User: How can a helical binder grip a site that mixes exposed nonpolar side chains with polar groups and bare backbone? The target is ribosome-binding factor A from a candidate division WOR-3 bacterium.

Target: MQHRDKRVADAIKDSVAKIVVSELSDPKIGFVTVTRCHISRDLKNATVYFSILGDETTQKQTFEHLQGARGYIRRRLGQMVVFRVLPELRFALDDMLAHEMHINEIISDLHRNEPGELD

Starting 94-residue minibinder: SLQEDLKEIEKALEELEKELEDVDDKEAVRYLLKGVEFVKRLVKKTGGKMPAVKRAARGAKAAVEMVKKDKGKKAKEAAKEFIFSLRAQARLLQ

The two are predicted to dock like this:
Amino acid sequence: MQHRDKRVADAIKDSVAKIVVSELSDPKIGFVTVTRCHISRDLKNATVYFSILGDETTQKQTFEHLQGARGYIRRRLGQMVVFRVLPELRFALDDMLAHEMHINEIISDLHRNEPGELD
Amino acid sequence: SLQEDLKEIEKALEELEKELEDVDDKEAVRYLLKGVEFVKRLVKKTGGKMPAVKRAARGAKAAVEMVKKDKGKKAKEAAKEFIFSLRAQARLLQ
Repeated sequence: MQHRDKRVADAIKDSVAKIVVSELSDPKIGFVTVTRCHISRDLKNATVYFSILGDETTQKQTFEHLQGARGYIRRRLGQMVVFRVLPELRFALDDMLAHEMHINEIISDLHRNEPGELD
Repeated sequence: SLQEDLKEIEKALEELEKELEDVDDKEAVRYLLKGVEFVKRLVKKTGGKMPAVKRAARGAKAAVEMVKKDKGKKAKEAAKEFIFSLRAQARLLQ
């Protein structure tokens, strides 16, 4: 990642984090942290990665509702940061979170599909 | 003030994050509960009205329930994730 790309990605990361924390009130959105952002070389496409604390159901619900807020988040980003072209935003679960979900899946298999617990 | 509390809480959470690297799952429960106390403090200070603080309270409940469900076997992981997320939010709310 070039120096300009990192500065742009960091600006998007910080701005989206602020918007999510300070401006969203959707009760279906859980405890969310923006962990990183990747910007394409042409600066037109940004992927914002989220960590969501909670079980798989909470993570899916929160992620769906974050996706529903994407247009609002993008509009607010454009008001907070000056871009030559306002990038399109994509949302993804963090690699650490995806790795953690995989680990939980393995543990669930060892418990033979959750023996007696309603995870 | 809320700002003073947020700065104090962020600083305290940084120290807890460092200490968590060196503790086992049983000791990590204590750290998780310290994070929960910080959330309770923020809820009290804000009257429970800030969406971000409400979400942090739900996150605290989720972290505690995860630890209770697995009888603390992954308490270090839960504590680290919760403490990291809470620290990041305390910073953003400043």

Advisor: It has to cover the nonpolar surface while replacing the hydrogen bonds that displaced water would make. The binder approaches with its third and fourth helices. All structures and binding effects here are predictions, not measurements.

User: Binder P51, in helix 3, rests against target S25. How would predicted binding shift with P51->L?

Advisor: It would probably weaken sharply. No reliable pose emerges, which suggests that compact proline suits this loop contact better than protruding leucine.

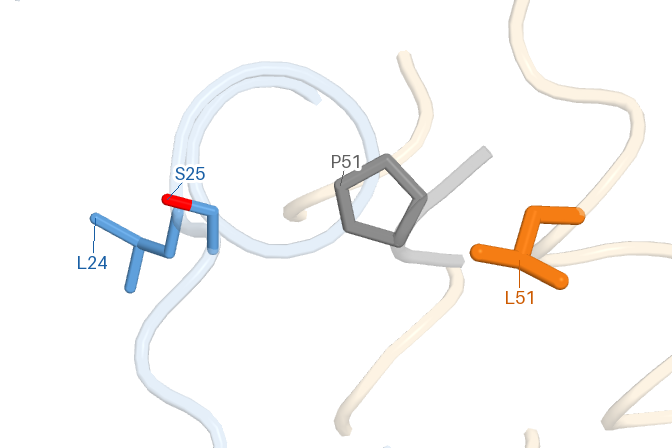
P51->L overlaid on the parent's pose near target L24 and S25, with the old side chain gray, the new orange and target residues blue. Throughout, dashed lines are the polar contacts of just the one model drawn; some don't hold up in repeat predictions, and the text doesn't count them.

User: Binder K74, in helix 4, has no steady target contact. Say whether K74->Q raises predicted binding.

Advisor: It doesn't; modelled binding is about flat. The pose moves, but glutamine finds no lasting partner either, so lysine stays.

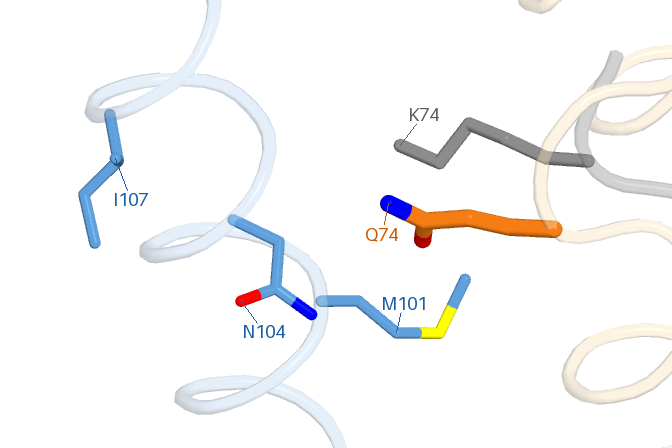
K74->Q near target M101, N104 and I107.

User: Neighbouring K73 also lacks a stable contact. Does K73->P raise, lower or preserve predicted binding?

Advisor: It roughly preserves it. The pose shifts and proline stays off the target. Proline often disrupts helices, but seems tolerated here. The parent is unchanged.

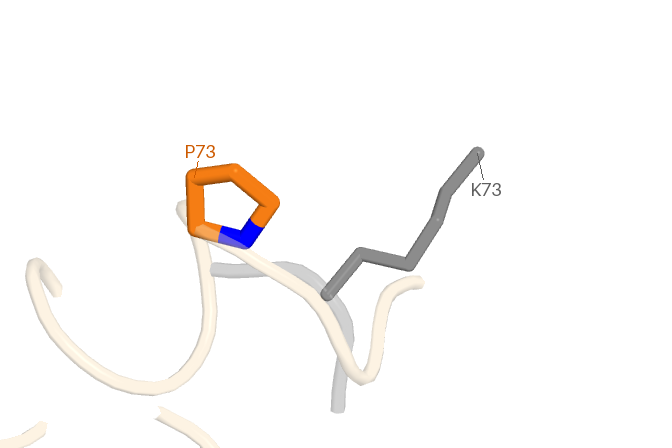
K73->P, with the old binder overlaid on the new pose and no target residue close enough to draw.

User: Binder L92, late in helix 4, lies against target A17 and V21. With L92->E, do we lose predicted affinity?

Advisor: Yes, it falls steeply, and the complex has no dependable pose. Stripping water from a carboxylate beside nonpolar residues is probably costly.

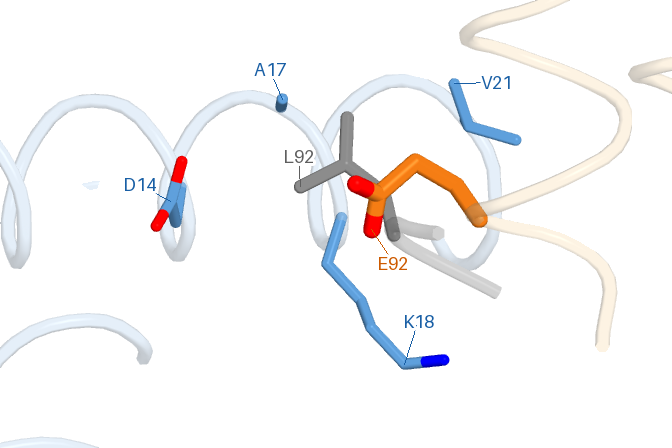
L92->E near target D14, A17, K18 and V21.

User: Binder E77, in helix 4, touches the like-charged target E100. What would E77->A do?

Advisor: Predicted binding would strengthen, making this candidate the parent. The pose shifts and alanine holds no steady contact, so the gain plausibly comes from relieving repulsion.

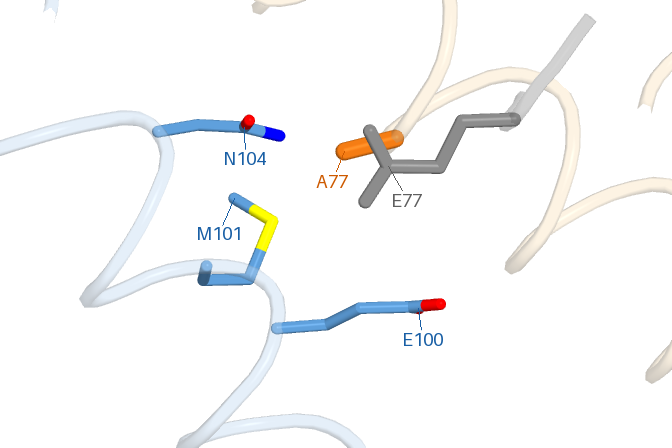
E77->A near target E100, M101 and N104.

User: Binder A90, on the same helix, makes no regular target contact. Does A90->I raise predicted binding?

Advisor: It doesn't; it lowers it. Isoleucine also stays off the target, while in a shifted pose binder Q89 gains contact with target V21 and a hydrogen bond to the V32 backbone. These contacts don't explain the loss.

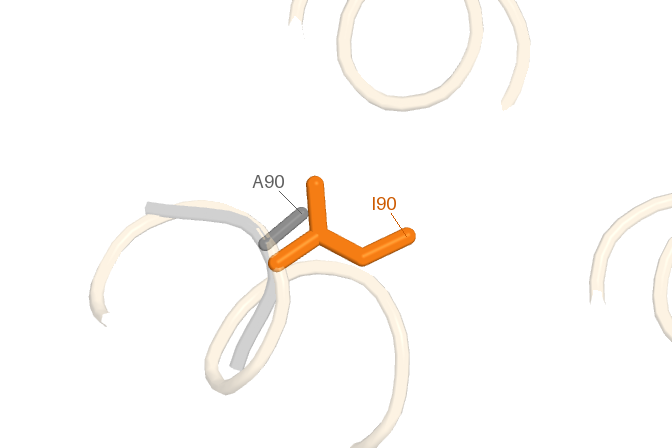
A90->I, with no target residue close enough to draw.

User: Consider A56->S, where the helix 3 alanine meets target F31. Is predicted binding raised, lowered or preserved?

Advisor: Preserved, more or less. Serine still meets the ring in an adjusted pose, presumably because it is nearly as small. The parent keeps alanine.

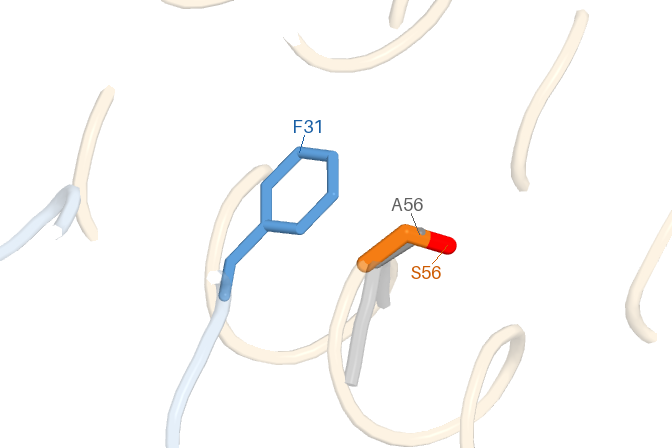
A56->S beside target F31.

User: In the parent, binder Q89 on helix 4 leans on target F31. Does Q89->N cost predicted affinity?

Advisor: No, predicted affinity rises, and this becomes the parent. The pose shifts, with asparagine keeping F31 and adding a hydrogen bond to target T33. The shorter side chain seems to place its amide better against the strand.

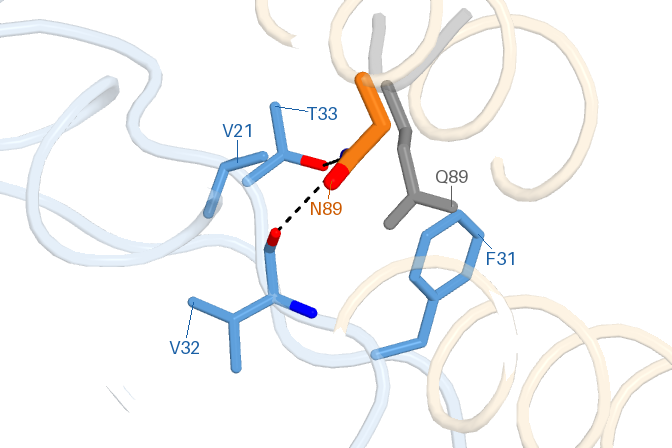
Q89->N among target V21, F31, V32 and T33.

User: Binder A62, in helix 3, grazes target L53 and G54. How would binding respond to A62->K?

Advisor: It would likely weaken. Lysine only brushes target G54, D55 and T58, and new contacts elsewhere, including binder M66 with target G54, don't compensate. A long, charged side chain may fit poorly beside this loop.

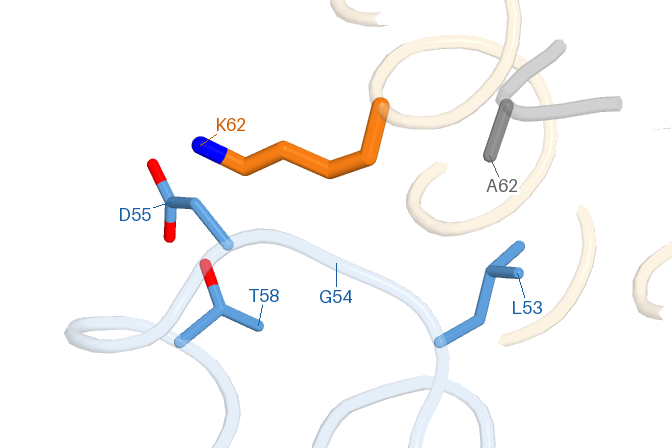
A62->K near target L53, G54, D55 and T58.

User: Back at binder A56, against target F31, say whether A56->Y raises predicted binding.

Advisor: No, it lowers it. Tyrosine still touches F31, but the pose moves. Since serine is tolerated, size is the likelier problem than the hydroxyl.

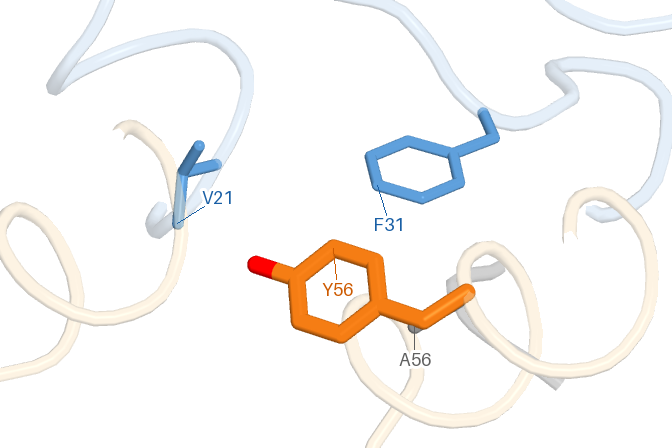
A56->Y near target V21 and F31.

User: Binder G59, in helix 3, lightly touches target F31 and L53. Does G59->L raise, lower or preserve predicted binding?

Advisor: It lowers it greatly, leaving no convincing pose. Glycine probably lets the helix approach closely, with no room for leucine despite the nonpolar surroundings.

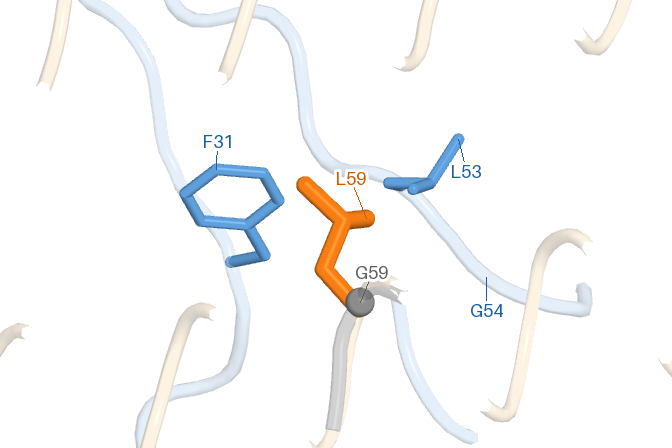
G59->L overlaid on the parent's pose near target F31, L53 and G54.

User: Binder L92 still sits on target A17 and V21. If we make L92->A, do we lose predicted affinity?

Advisor: No, we gain it, and the substitution joins the parent. Alanine contacts target A17, K18 and V21, and binder N89 now reaches V21 too. A smaller nonpolar group may let the helices nestle closer, without glutamate's charge.

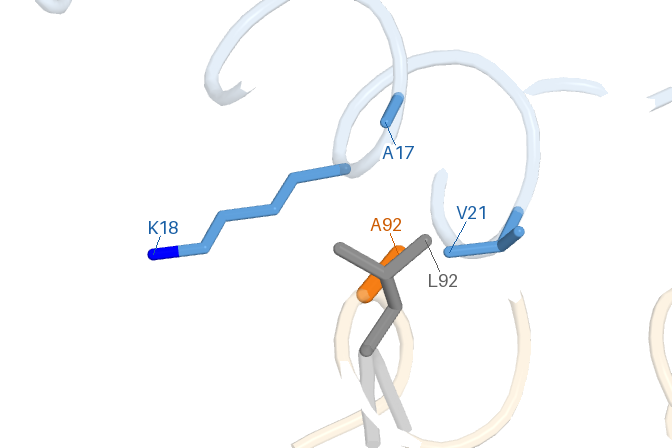
L92->A against target A17, K18 and V21.

User: Binder L86, in helix 4, presses on target F31. How would binding change with L86->Q?

Advisor: It would probably weaken drastically. Glutamine hardly reaches F31, and the pose shifts. Despite new contacts elsewhere, binder A56 loses F31 and binder R58 loses its hydrogen bonds to the target backbone at P27 and I29. Leucine's nonpolar cover apparently anchors the whole arrangement.

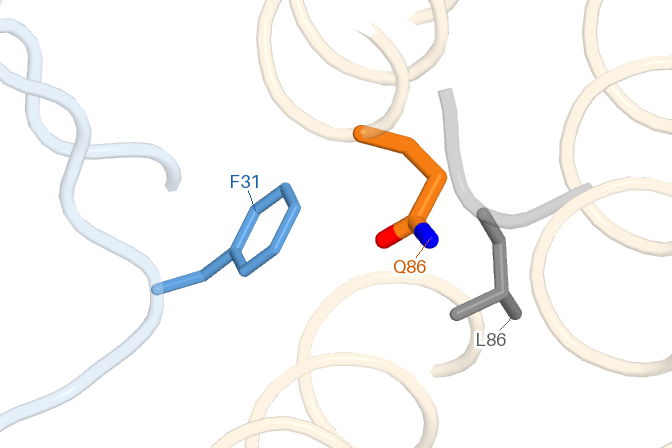
L86->Q beside target F31, with the old binder overlaid on the new pose.

User: Binder R55, in helix 3, hydrogen-bonds to the target backbone at V20 and L24 and lies along I29, G30 and F31. Does R55->Q raise predicted binding?

Advisor: It doesn't; it lowers it severely. Glutamine keeps those hydrogen bonds and F31 but loses I29 and G30. The pose moves, gaining some contacts but breaking others, including binder N89's bond to target T33. Arginine's length and broad, charged tip probably matter beyond its hydrogen bonds.

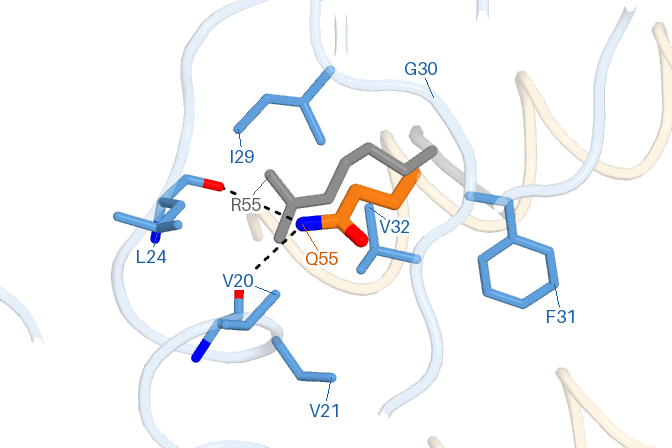
R55->Q among target V20, V21, L24, I29, G30, F31 and V32.

User: Binder F84, in helix 4, covers target T33 and T35. What does F84->R do to predicted binding?

Advisor: It lowers it substantially. Arginine makes no steady contact. These strand threonines, though polar, carry methyl groups that likely suit a flat ring better than a flexible cation.

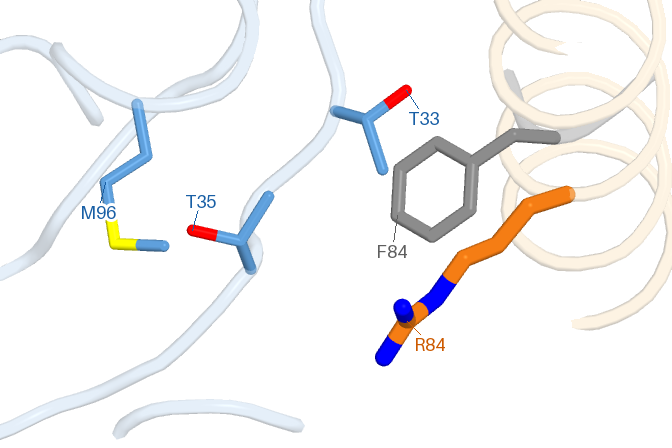
F84->R near target T33, T35 and M96.

User: Binder N89 touches target V21 and F31 and hydrogen-bonds to T33 and the V32 backbone. Do we lose predicted affinity with N89->R?

Advisor: Yes, a great deal, and no trustworthy pose remains. A spot that favors asparagine over glutamine probably cannot house a still longer, charged side chain.

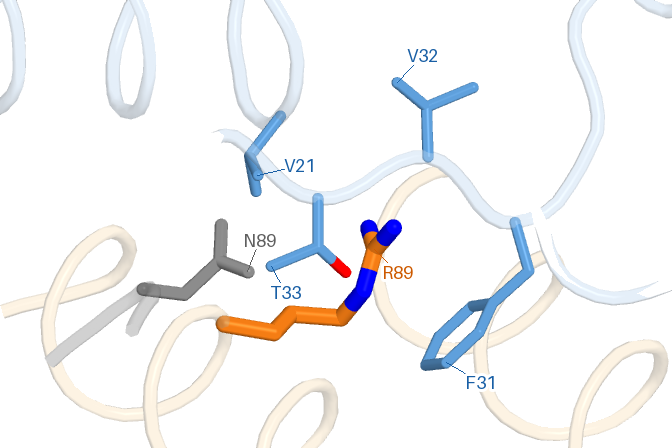
N89->R near target V21, F31, V32 and T33.

User: Binder A92 contacts target A17, K18 and V21. How would A92->E shift binding?

Advisor: It would likely weaken greatly. Glutamate keeps those contacts and adds backbone hydrogen bonding with target K18 and S22, while binder A77 meets target E100. The contacts alone don't explain the drop, but both glutamate candidates suggest that an acid is unwelcome here.

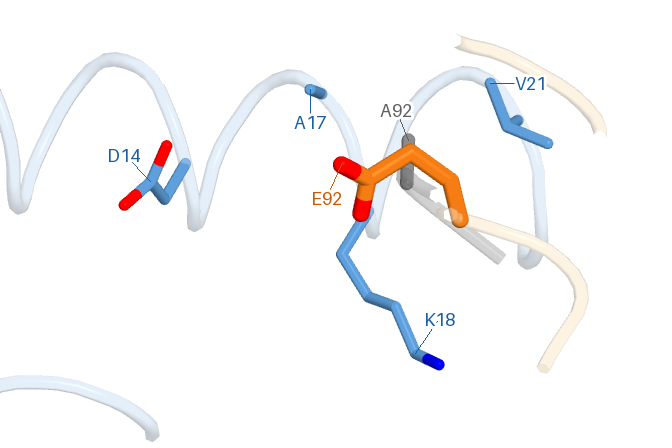
A92->E near target D14, A17, K18 and V21.

User: Which design is best overall?

Advisor: The one carrying E77->A/Q89->N/L92->A. It is predicted to bind far better than the start, with a confidently modelled interface.

Final sequence: SLQEDLKEIEKALEELEKELEDVDDKEAVRYLLKGVEFVKRLVKKTGGKMPAVKRAARGAKAAVEMVKKDKGKKAKAAAKEFIFSLRANARALQ

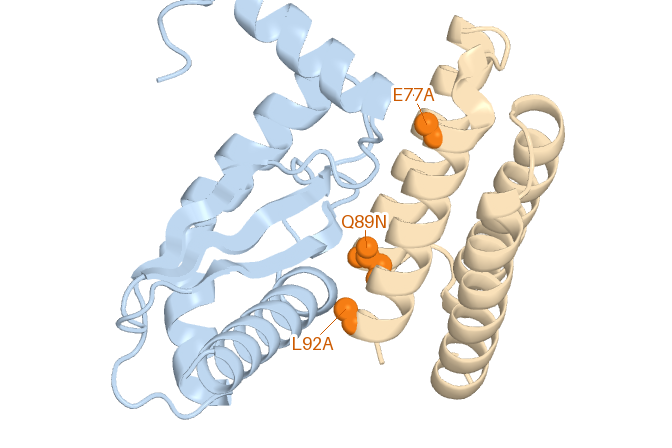
The final complex, with the target pale blue, the binder pale orange and side chains that differ from the start as orange spheres.

User: What does this target want from a binder?

Advisor: The predictions favor nonpolar cover for target F31, notably from binder L86, with F82 alongside, and an aromatic F84 over target T33 and T35. They favor a long R55 reaching the backbone around the target's loop, supported by R58, and a short amide at binder 89 bonding to target V32 and T33.

Close approaches appear to need compact binder residues: proline at 51, alanine or serine at 56, glycine at 59, and alanine at 62 and 92. The predictions disfavor added bulk at those positions or at 90, glutamine at 55 or 86, arginine at 84 or 89, and an acid either at 92 or at 77, facing target E100.